# Fitting a helical minibinder to N-acetylglutamate synthase

How do helices grip a set of strands where greasy, aromatic and charged side chains lie side by side? A binder must cover the nonpolar surface without leaving polar groups stranded from water or a partner. That is the problem this site on N-acetylglutamate synthase poses for our 81-residue minibinder.

The target, possibly one domain of the enzyme: MPTYHNKIFRPVQNTGNGETSSETRFHYQQSGNILSAAYQGGRIIQGHLLGLVDESGCIDMVYHQINDRGEIMTGKCHSIPEILPNGKIRLHEKWAWTSGDMSEGYSVIEEV

The starting binder, our initial baseline: MTEGEKMIVKILIRELEREKKKASEKDKKIVREIIKELRNVKKFDAKFIRRILKLLQKVDPSRFGFLVFVAEELLNEKENQ

This is the structural model for those sequences.
């Protein structure tokens, strides 16, 4: 089971109207099965997530962030881990806004 | 298969089982076939993933679209190795 503690992730791909960009960085912390992260970059001024990691390393999380328009945006996300040949983690994500237009998307982030 | 491949196969099976519970009876039949293929995989290569994708294309994209996305990314990784 992969661990996420003290790992930094960067966006690789996103669909839909997500606010991340190539400059966005996610700083993951983990205690037991509880995951948290702070993130920033791109249109995101400040973001935080809180999640639960299951026995396979999949994550269910909620997040909230302030964008460059001064809006508070919230959402939820399900992540599936892939261990790359170099040992680093890639996360495949299904996200949905729980504020605004309630739209959905998919994304990929990778361990730096 | 590498440990990473064994892990993603187990995850895909679990994700498919979860979505299958809510799927139509027609789609459940197809999803059971996909799960059987995953349980019996010998070599997790591009050919195998393409076969999985062909089966996934037959089921409701609103329910299974994320898993199609994941499989497409996995295929892309194999084709770039």
């Amino acid at each position: 089971m992969p661990t996420y503690h003290n790992k930094i992730f960067r966006p690789v791909q996103n669909t839909g109207n997500g606010e991340t960009s190539s400059e966005t960085r996610f700083h993951y912390q983990q205690s037991g099965n509880i995951l948290s992260a702070a993130y920033q970059g791109g249109r995101i001024i400040q973001g935080h997530l809180l999640g639960l990691v299951d026995e396979s390393g999949c994550i269910d999380m909620v997040y909230h962030q302030i964008n460059d328009r001064g809006e508070i945006m919230t959402g939820k996300c399900h992540s599936i881990p892939e261990i790359l040949p170099n040992g680093k983690i890639r996360l495949h994500e299904k996200w949905a806004w729980t504020s605004g237009d309630m739209s959905e998307g998919y994304s990929v982030i990778e361990e730096v | 298969m590498t440990e990473g491949e064994k892990m993603i196969v187990k995850i895909l099976i679990r994700e498919l089982e979860r979505e299958k519970k809510k799927a139509s009876e027609k789609d459940k039949k197809i999803v059971r076939e996909i799960i059987k293929e995953l349980r019996n995989v010998k070599k997790f290569d591009a050919k195998f993933i393409r076969r999985i994708l062909k089966l996934l294309q037959k089921v409701d994209p609103s329910r299974f679209g994320f898993l199609v996305f994941v499989a497409e990314e996995l295929l892309n990784e194999k084709e770039n190795q």

Every structure we discuss is a computed prediction, and every outcome is calculated from the modelled interface rather than measured.

## 1. E15V + F66V

Binder Glu15, in helix 1, hydrogen-bonds to target His78 and touches Ile80. Binder Phe66, in helix 4, nestles among target Ile80, His92, Glu93, Lys94 and Tyr106. E15V + F66V likely disfavors complex formation, and strongly. No reliable pose emerges, so contacts cannot tell us which swap matters.

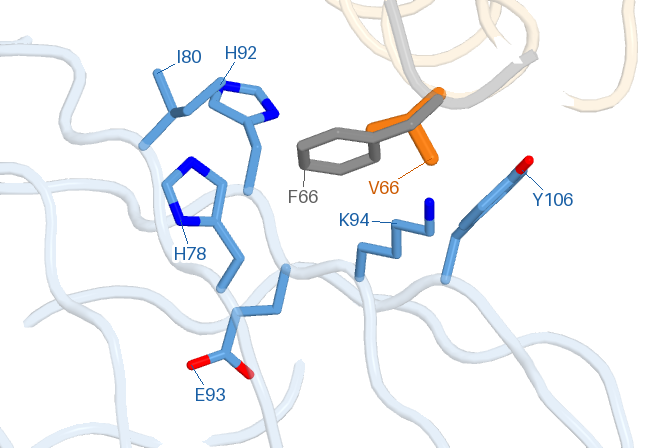
F66V laid onto the earlier pose, with the old side chain gray, the new one orange, and target residues including Ile80, His92 and Tyr106 blue. Each close-up shows one of several predicted models, with close polar atoms joined by dashes; some don't hold up in repeat predictions, and the text doesn't count them.

## 2. I11V + F66L

Binder Ile11, in helix 1, rests on target Ser56, Cys58, Ile80 and Pro81, sharing Ile80 with binder Phe66. Built from the baseline, the I11V + F66L variant is predicted to be much the weaker binder. Val11 only grazes its partners, while Leu66 gains target His78 but loses His92. Both smaller side chains probably underfill the interface.

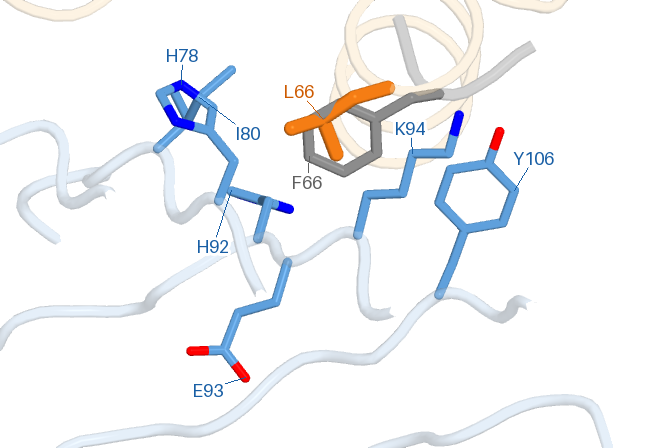
F66L among target His78, Ile80, His92 and Tyr106.

## 3. R14A + F66S

Binder Arg14, in helix 1, forms salt bridges with target Asp54 and Glu55 and a hydrogen bond to Ser56. It changes along with the Phe66 ring. The bottom line on R14A + F66S is far poorer predicted binding. The binder finds no dependable placement, plausibly because charge pairing and nonpolar bulk vanish together.

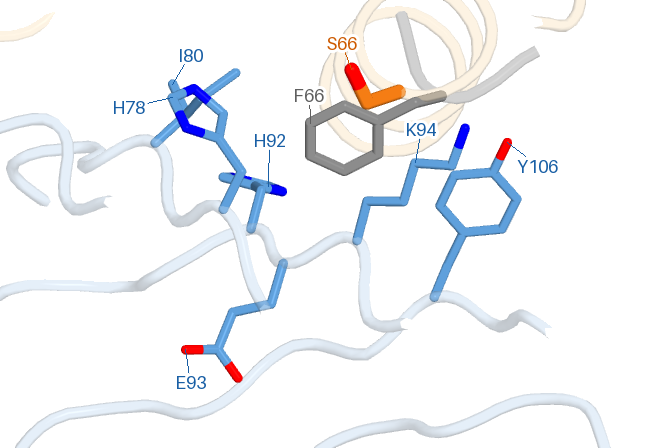
F66S with target Ile80, His92, Lys94 and Tyr106.

## 4. F69N + Q81S

Binder Phe69, in helix 4, lies across target Gln13, Tyr106, Ser107 and Val108, while the binder's terminal Gln81 brushes target Pro85. F69N + Q81S likely leaves complex formation about unchanged, and we keep the baseline. Asn69 retains only Tyr106, and Ser81 has no lasting partner. A new hydrogen bond from binder Glu73 to target Gln13 may compensate.

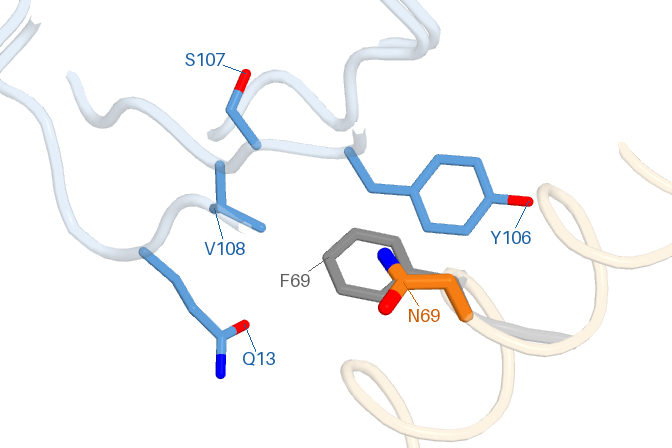
F69N beside target Gln13, Tyr106, Ser107 and Val108.

## 5. R14K + E73V

Binder Arg14 pairs with target Asp54 and Glu55, and binder Glu73, in helix 4, leans on target His92. Against the baseline, the R14K + E73V variant is the stronger binder in the prediction. Lys14 keeps just the Asp54 bridge, and Val73 still meets His92. Valine may cover that ring without the cost of stripping water from a carboxylate, though we cannot separate the swaps. Both enter the baseline.

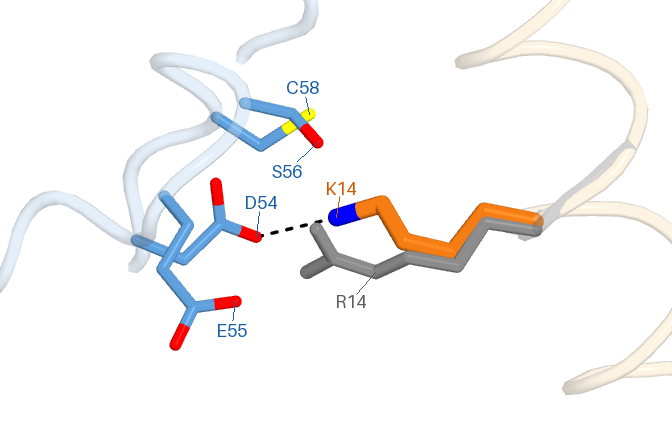
R14K near target Asp54, Glu55 and Ser56.

## 6. G65F + F66Y

In helix 4, binder Gly65 skims target Tyr106, which neighboring Phe66 also contacts. For G65F + F66Y, the verdict is far poorer computed binding. Phe65 settles against Tyr106, while Tyr66 trades target Ile80 for His78 and hydrogen-bonds to the His92 backbone. Accommodating the hydroxyl may pull the ring off a useful nonpolar partner, or the added bulk at 65 may interfere.

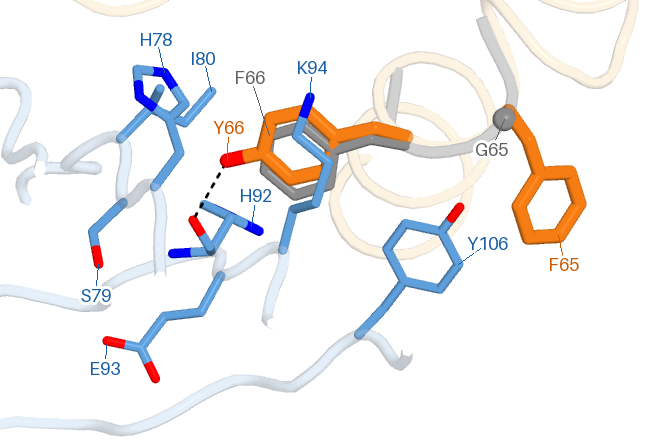
G65F + F66Y among target His78, Ile80, His92 and Tyr106.

## 7. I11G + E77D

Binder Ile11 covers the patch around target Cys58 and Ile80, and binder Glu77, in helix 4, pairs with target Arg90. I11G + E77D likely disfavors complex formation by a wide margin. Gly11 scarcely reaches Ile80, while Asp77 keeps the bridge but sits near negatively charged target Glu82. Glycine probably leaves a cavity and may loosen the helix.

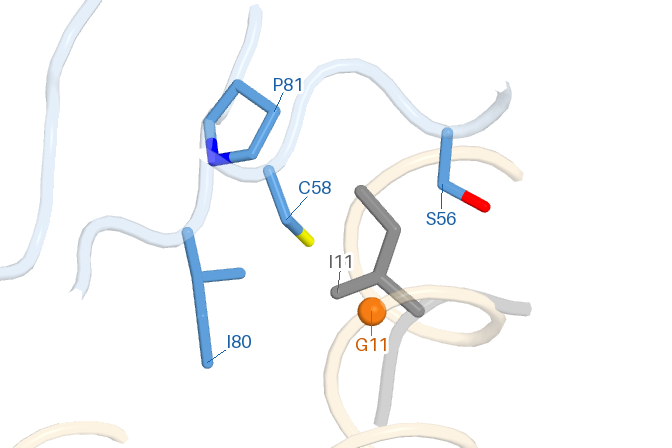
I11G facing target Ser56, Cys58, Ile80 and Pro81.

## 8. E15R + G65S

Binder Glu15 contacts target His78 and Ile80, and binder Gly65 lies just within reach of target Tyr106. Made from the baseline, the E15R + G65S variant is expected to bind far more weakly. Ser65 hydrogen-bonds to Tyr106 and Arg15 to His78, but the arginine loses glutamate's packing and approaches target Lys94. Repulsion between those positive charges may contribute.

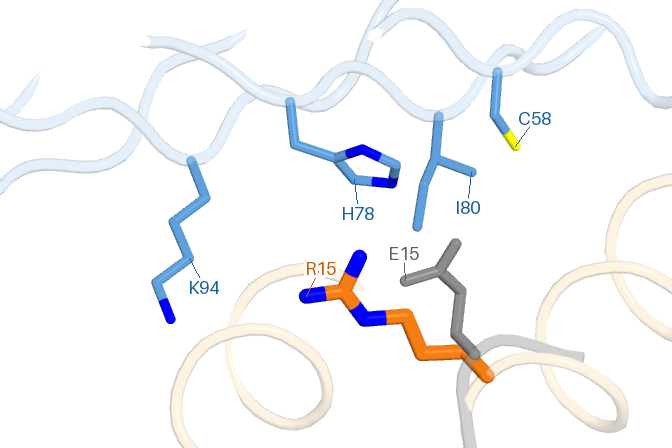
E15R near target His78, Ile80 and Lys94.

## 9. G4I + R18N

In helix 1, binder Gly4 and Arg18 make glancing contact with target Ile83 and His78, respectively. The upshot of G4I + R18N is poorer predicted binding. Ile4 presses on Ile83 and Asn18 has no stable contact, while binder Met7 loses target Pro81 and Glu82. The new bulk may displace existing packing.

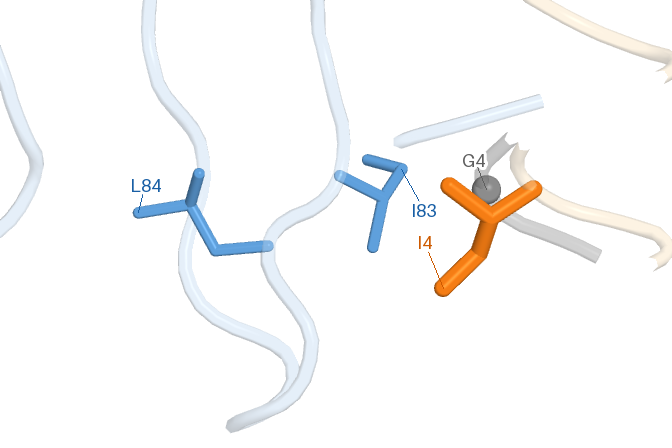
G4I beside target Ile83 and Leu84.

## 10. E15F + V70M

Binder Glu15 hydrogen-bonds to target His78, and binder Val70, in helix 4, sits against target His92. E15F + V70M likely disfavors complex formation heavily. Both new side chains touch target Ile80, and Met70 retains His92, but the His78 bond is gone. Extra nonpolar bulk seems a poor substitute for that polar pairing.

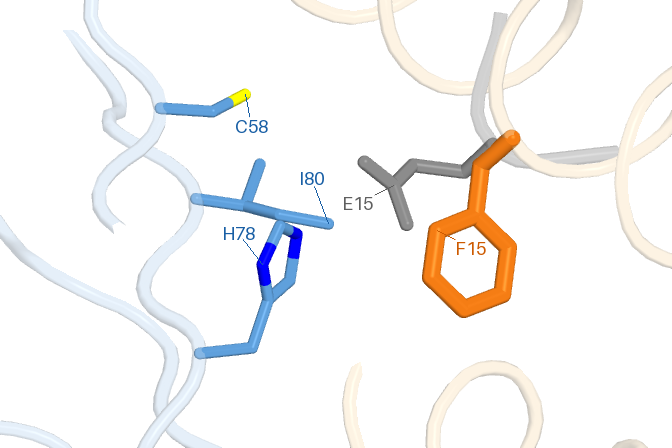
E15F with target Cys58, His78 and Ile80.

## 11. I11V + F69Y

Binder Ile11 spans target Ser56, Cys58, Ile80 and Pro81, while binder Phe69 lies by target Gln13 and Tyr106. I11V + F69Y likely makes little difference to complex formation, so the baseline stays. Val11 keeps only Ile80 and Pro81, whereas Tyr69 adds a hydrogen bond to Gln13 and reaches target Thr15. A loss and a gain may cancel, or both may be small.

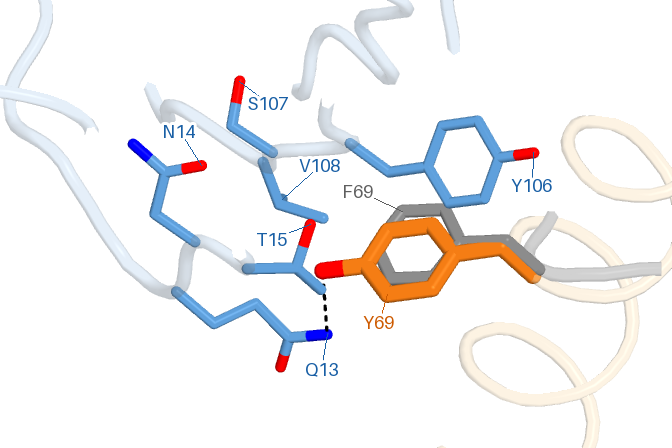
F69Y against target Gln13, Thr15, Tyr106 and Val108.

## 12. K14I + F66K

Binder Lys14 bridges to target Asp54, and binder Phe66 fills the pocket lined by target Ile80, His92 and Lys94. Compared with its parent baseline, the K14I + F66K variant is modelled as much the weaker binder. There is no trustworthy pose to inspect, but burying a positive charge beside Lys94 while removing a salt bridge would plausibly be costly.

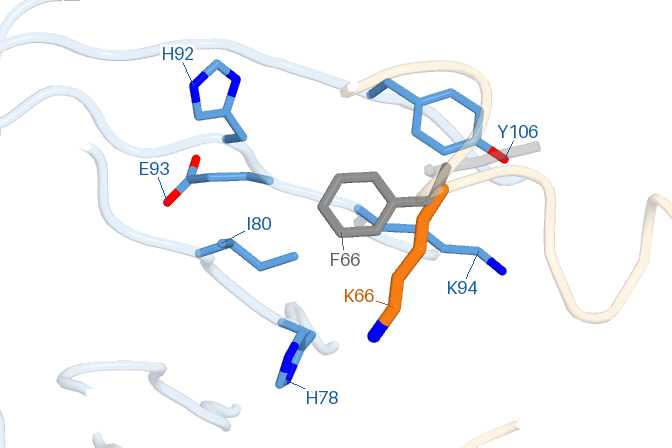
F66K with target Ile80, His92, Lys94 and Tyr106.

## 13. I11M + F66I

Binder Ile11 and Phe66 meet target Ile80 from different helices. The bottom line on I11M + F66I is far poorer expected binding. Both replacements pack against the same residues as before, so their partners alone do not explain this. Shape may matter, since binder Met7 slips off target Pro81 and Glu82, and binder Glu15 nears the like-charged target Asp54.

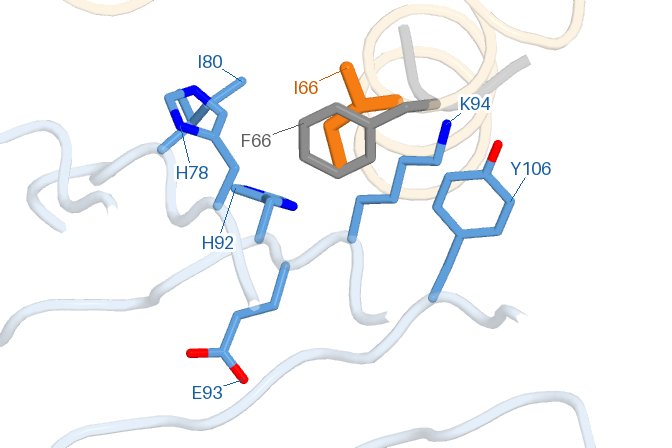
F66I among target Ile80, His92, Glu93 and Tyr106.

## 14. V59A + E77D

Binder Val59 sits in a loop with no persistent target contact, and binder Glu77 bridges to target Arg90. Built from the baseline, the V59A + E77D variant is predicted to be the stronger binder. Ala59 remains unengaged, Asp77 holds Arg90 despite nearby target Glu82, and binder Val73 now reaches Arg90 too.

The shorter acid may let helix 4 settle closer, though the loop swap could act indirectly. This also suggests that I11G drove the loss in variant 7, which shared E77D. We carry V59A + E77D forward.

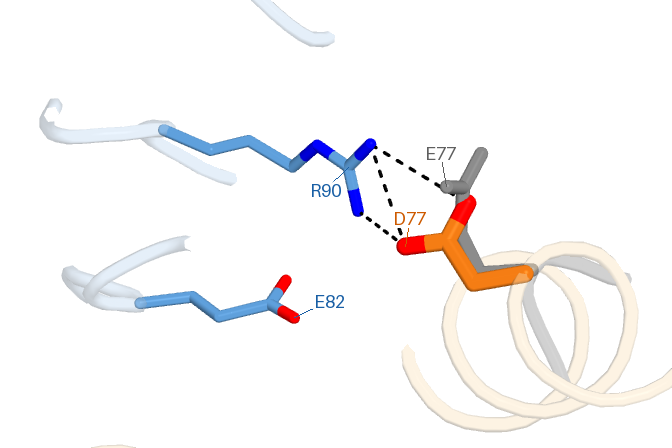
E77D near target Glu82 and Arg90.

## 15. I8D + V70I

Binder Ile8, in helix 1, lightly touches target Ile80, Pro81 and Glu82, while binder Val70 now contacts target Ile80 and His92. I8D + V70I likely disfavors complex formation sharply. Asp8 brings negative charge near Glu82, Ile70 keeps only His92, and binder Met7 and Ile11 both shed contacts. Repulsion may be nudging helix 1 away.

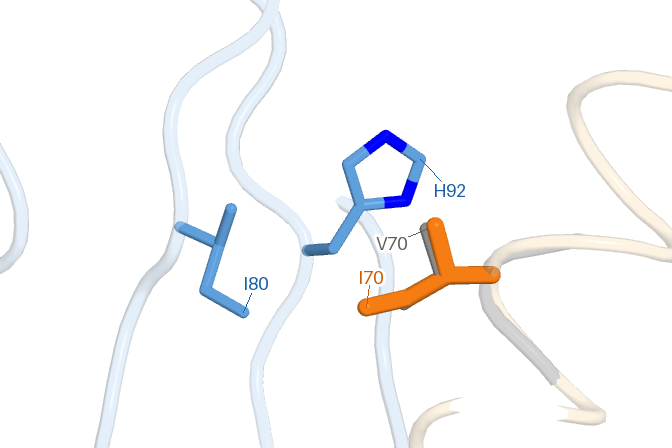
V70I beside target Ile80 and His92.

## 16. K14G + F66D

Binder Lys14 now engages target Asp54 and Ser56, and binder Phe66 still occupies its pocket. The verdict on K14G + F66D is far poorer predicted binding. Gly14 loses both partners, Asp66 retains only target Lys94 and Tyr106, and binder Ile11 and Val70 let go of target Ile80. A small charged group probably cannot support the packing around that pocket.

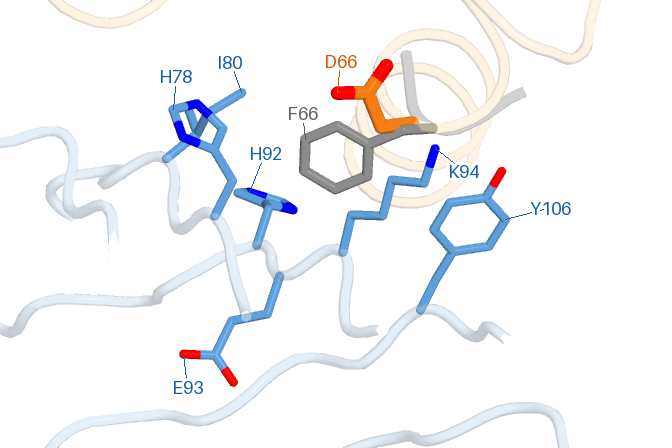
F66D among target Ile80, His92, Lys94 and Tyr106.

## What this target wants

The best design carries R14K + V59A + E73V + E77D and is predicted to bind far better than the start, with a confidently modelled interface.

Its sequence: MTEGEKMIVKILIKELEREKKKASEKDKKIVREIIKELRNVKKFDAKFIRRILKLLQKADPSRFGFLVFVAEVLLNDKENQ

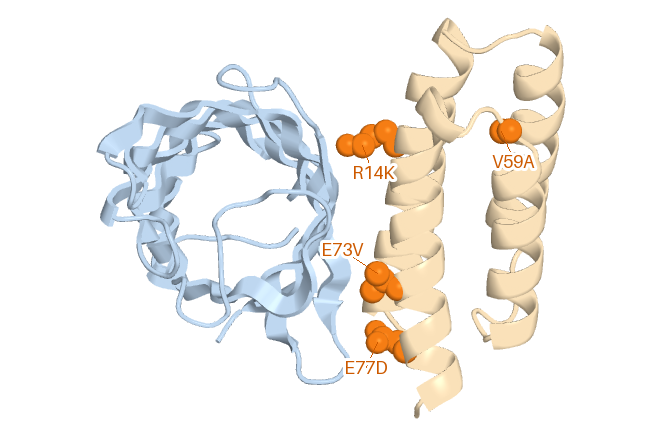
The final complex, with the target pale blue, the binder pale orange, and side chains that differ from the start as orange spheres.

The predictions favor a nonpolar center, with binder Ile11, Phe66 and Val70 gathered around target Ile80. Every variant replacing Phe66 fares far worse, although each includes another swap. Position 11 appears to suit isoleucine, with valine tolerated alongside Tyr69. On the flank, binder Met7 covers target Pro81 through Ile83, and binder Leu74 rests on target Glu82.

Around that center, the favored binder offers Lys14 to target Asp54, Glu15 to target His78, a compact Val73 to target His92 and Arg90, and Asp77 to that same arginine. Position 69 seems more forgiving, accepting asparagine or tyrosine in the pairs tried.

The predictions argue against shrinking Phe66 or making it polar, removing the side chain at 11, and replacing Glu15. They also caution against an acid at binder position 8 and extra bulk at 4, 65 or 70, where the variants tried all give up some existing packing.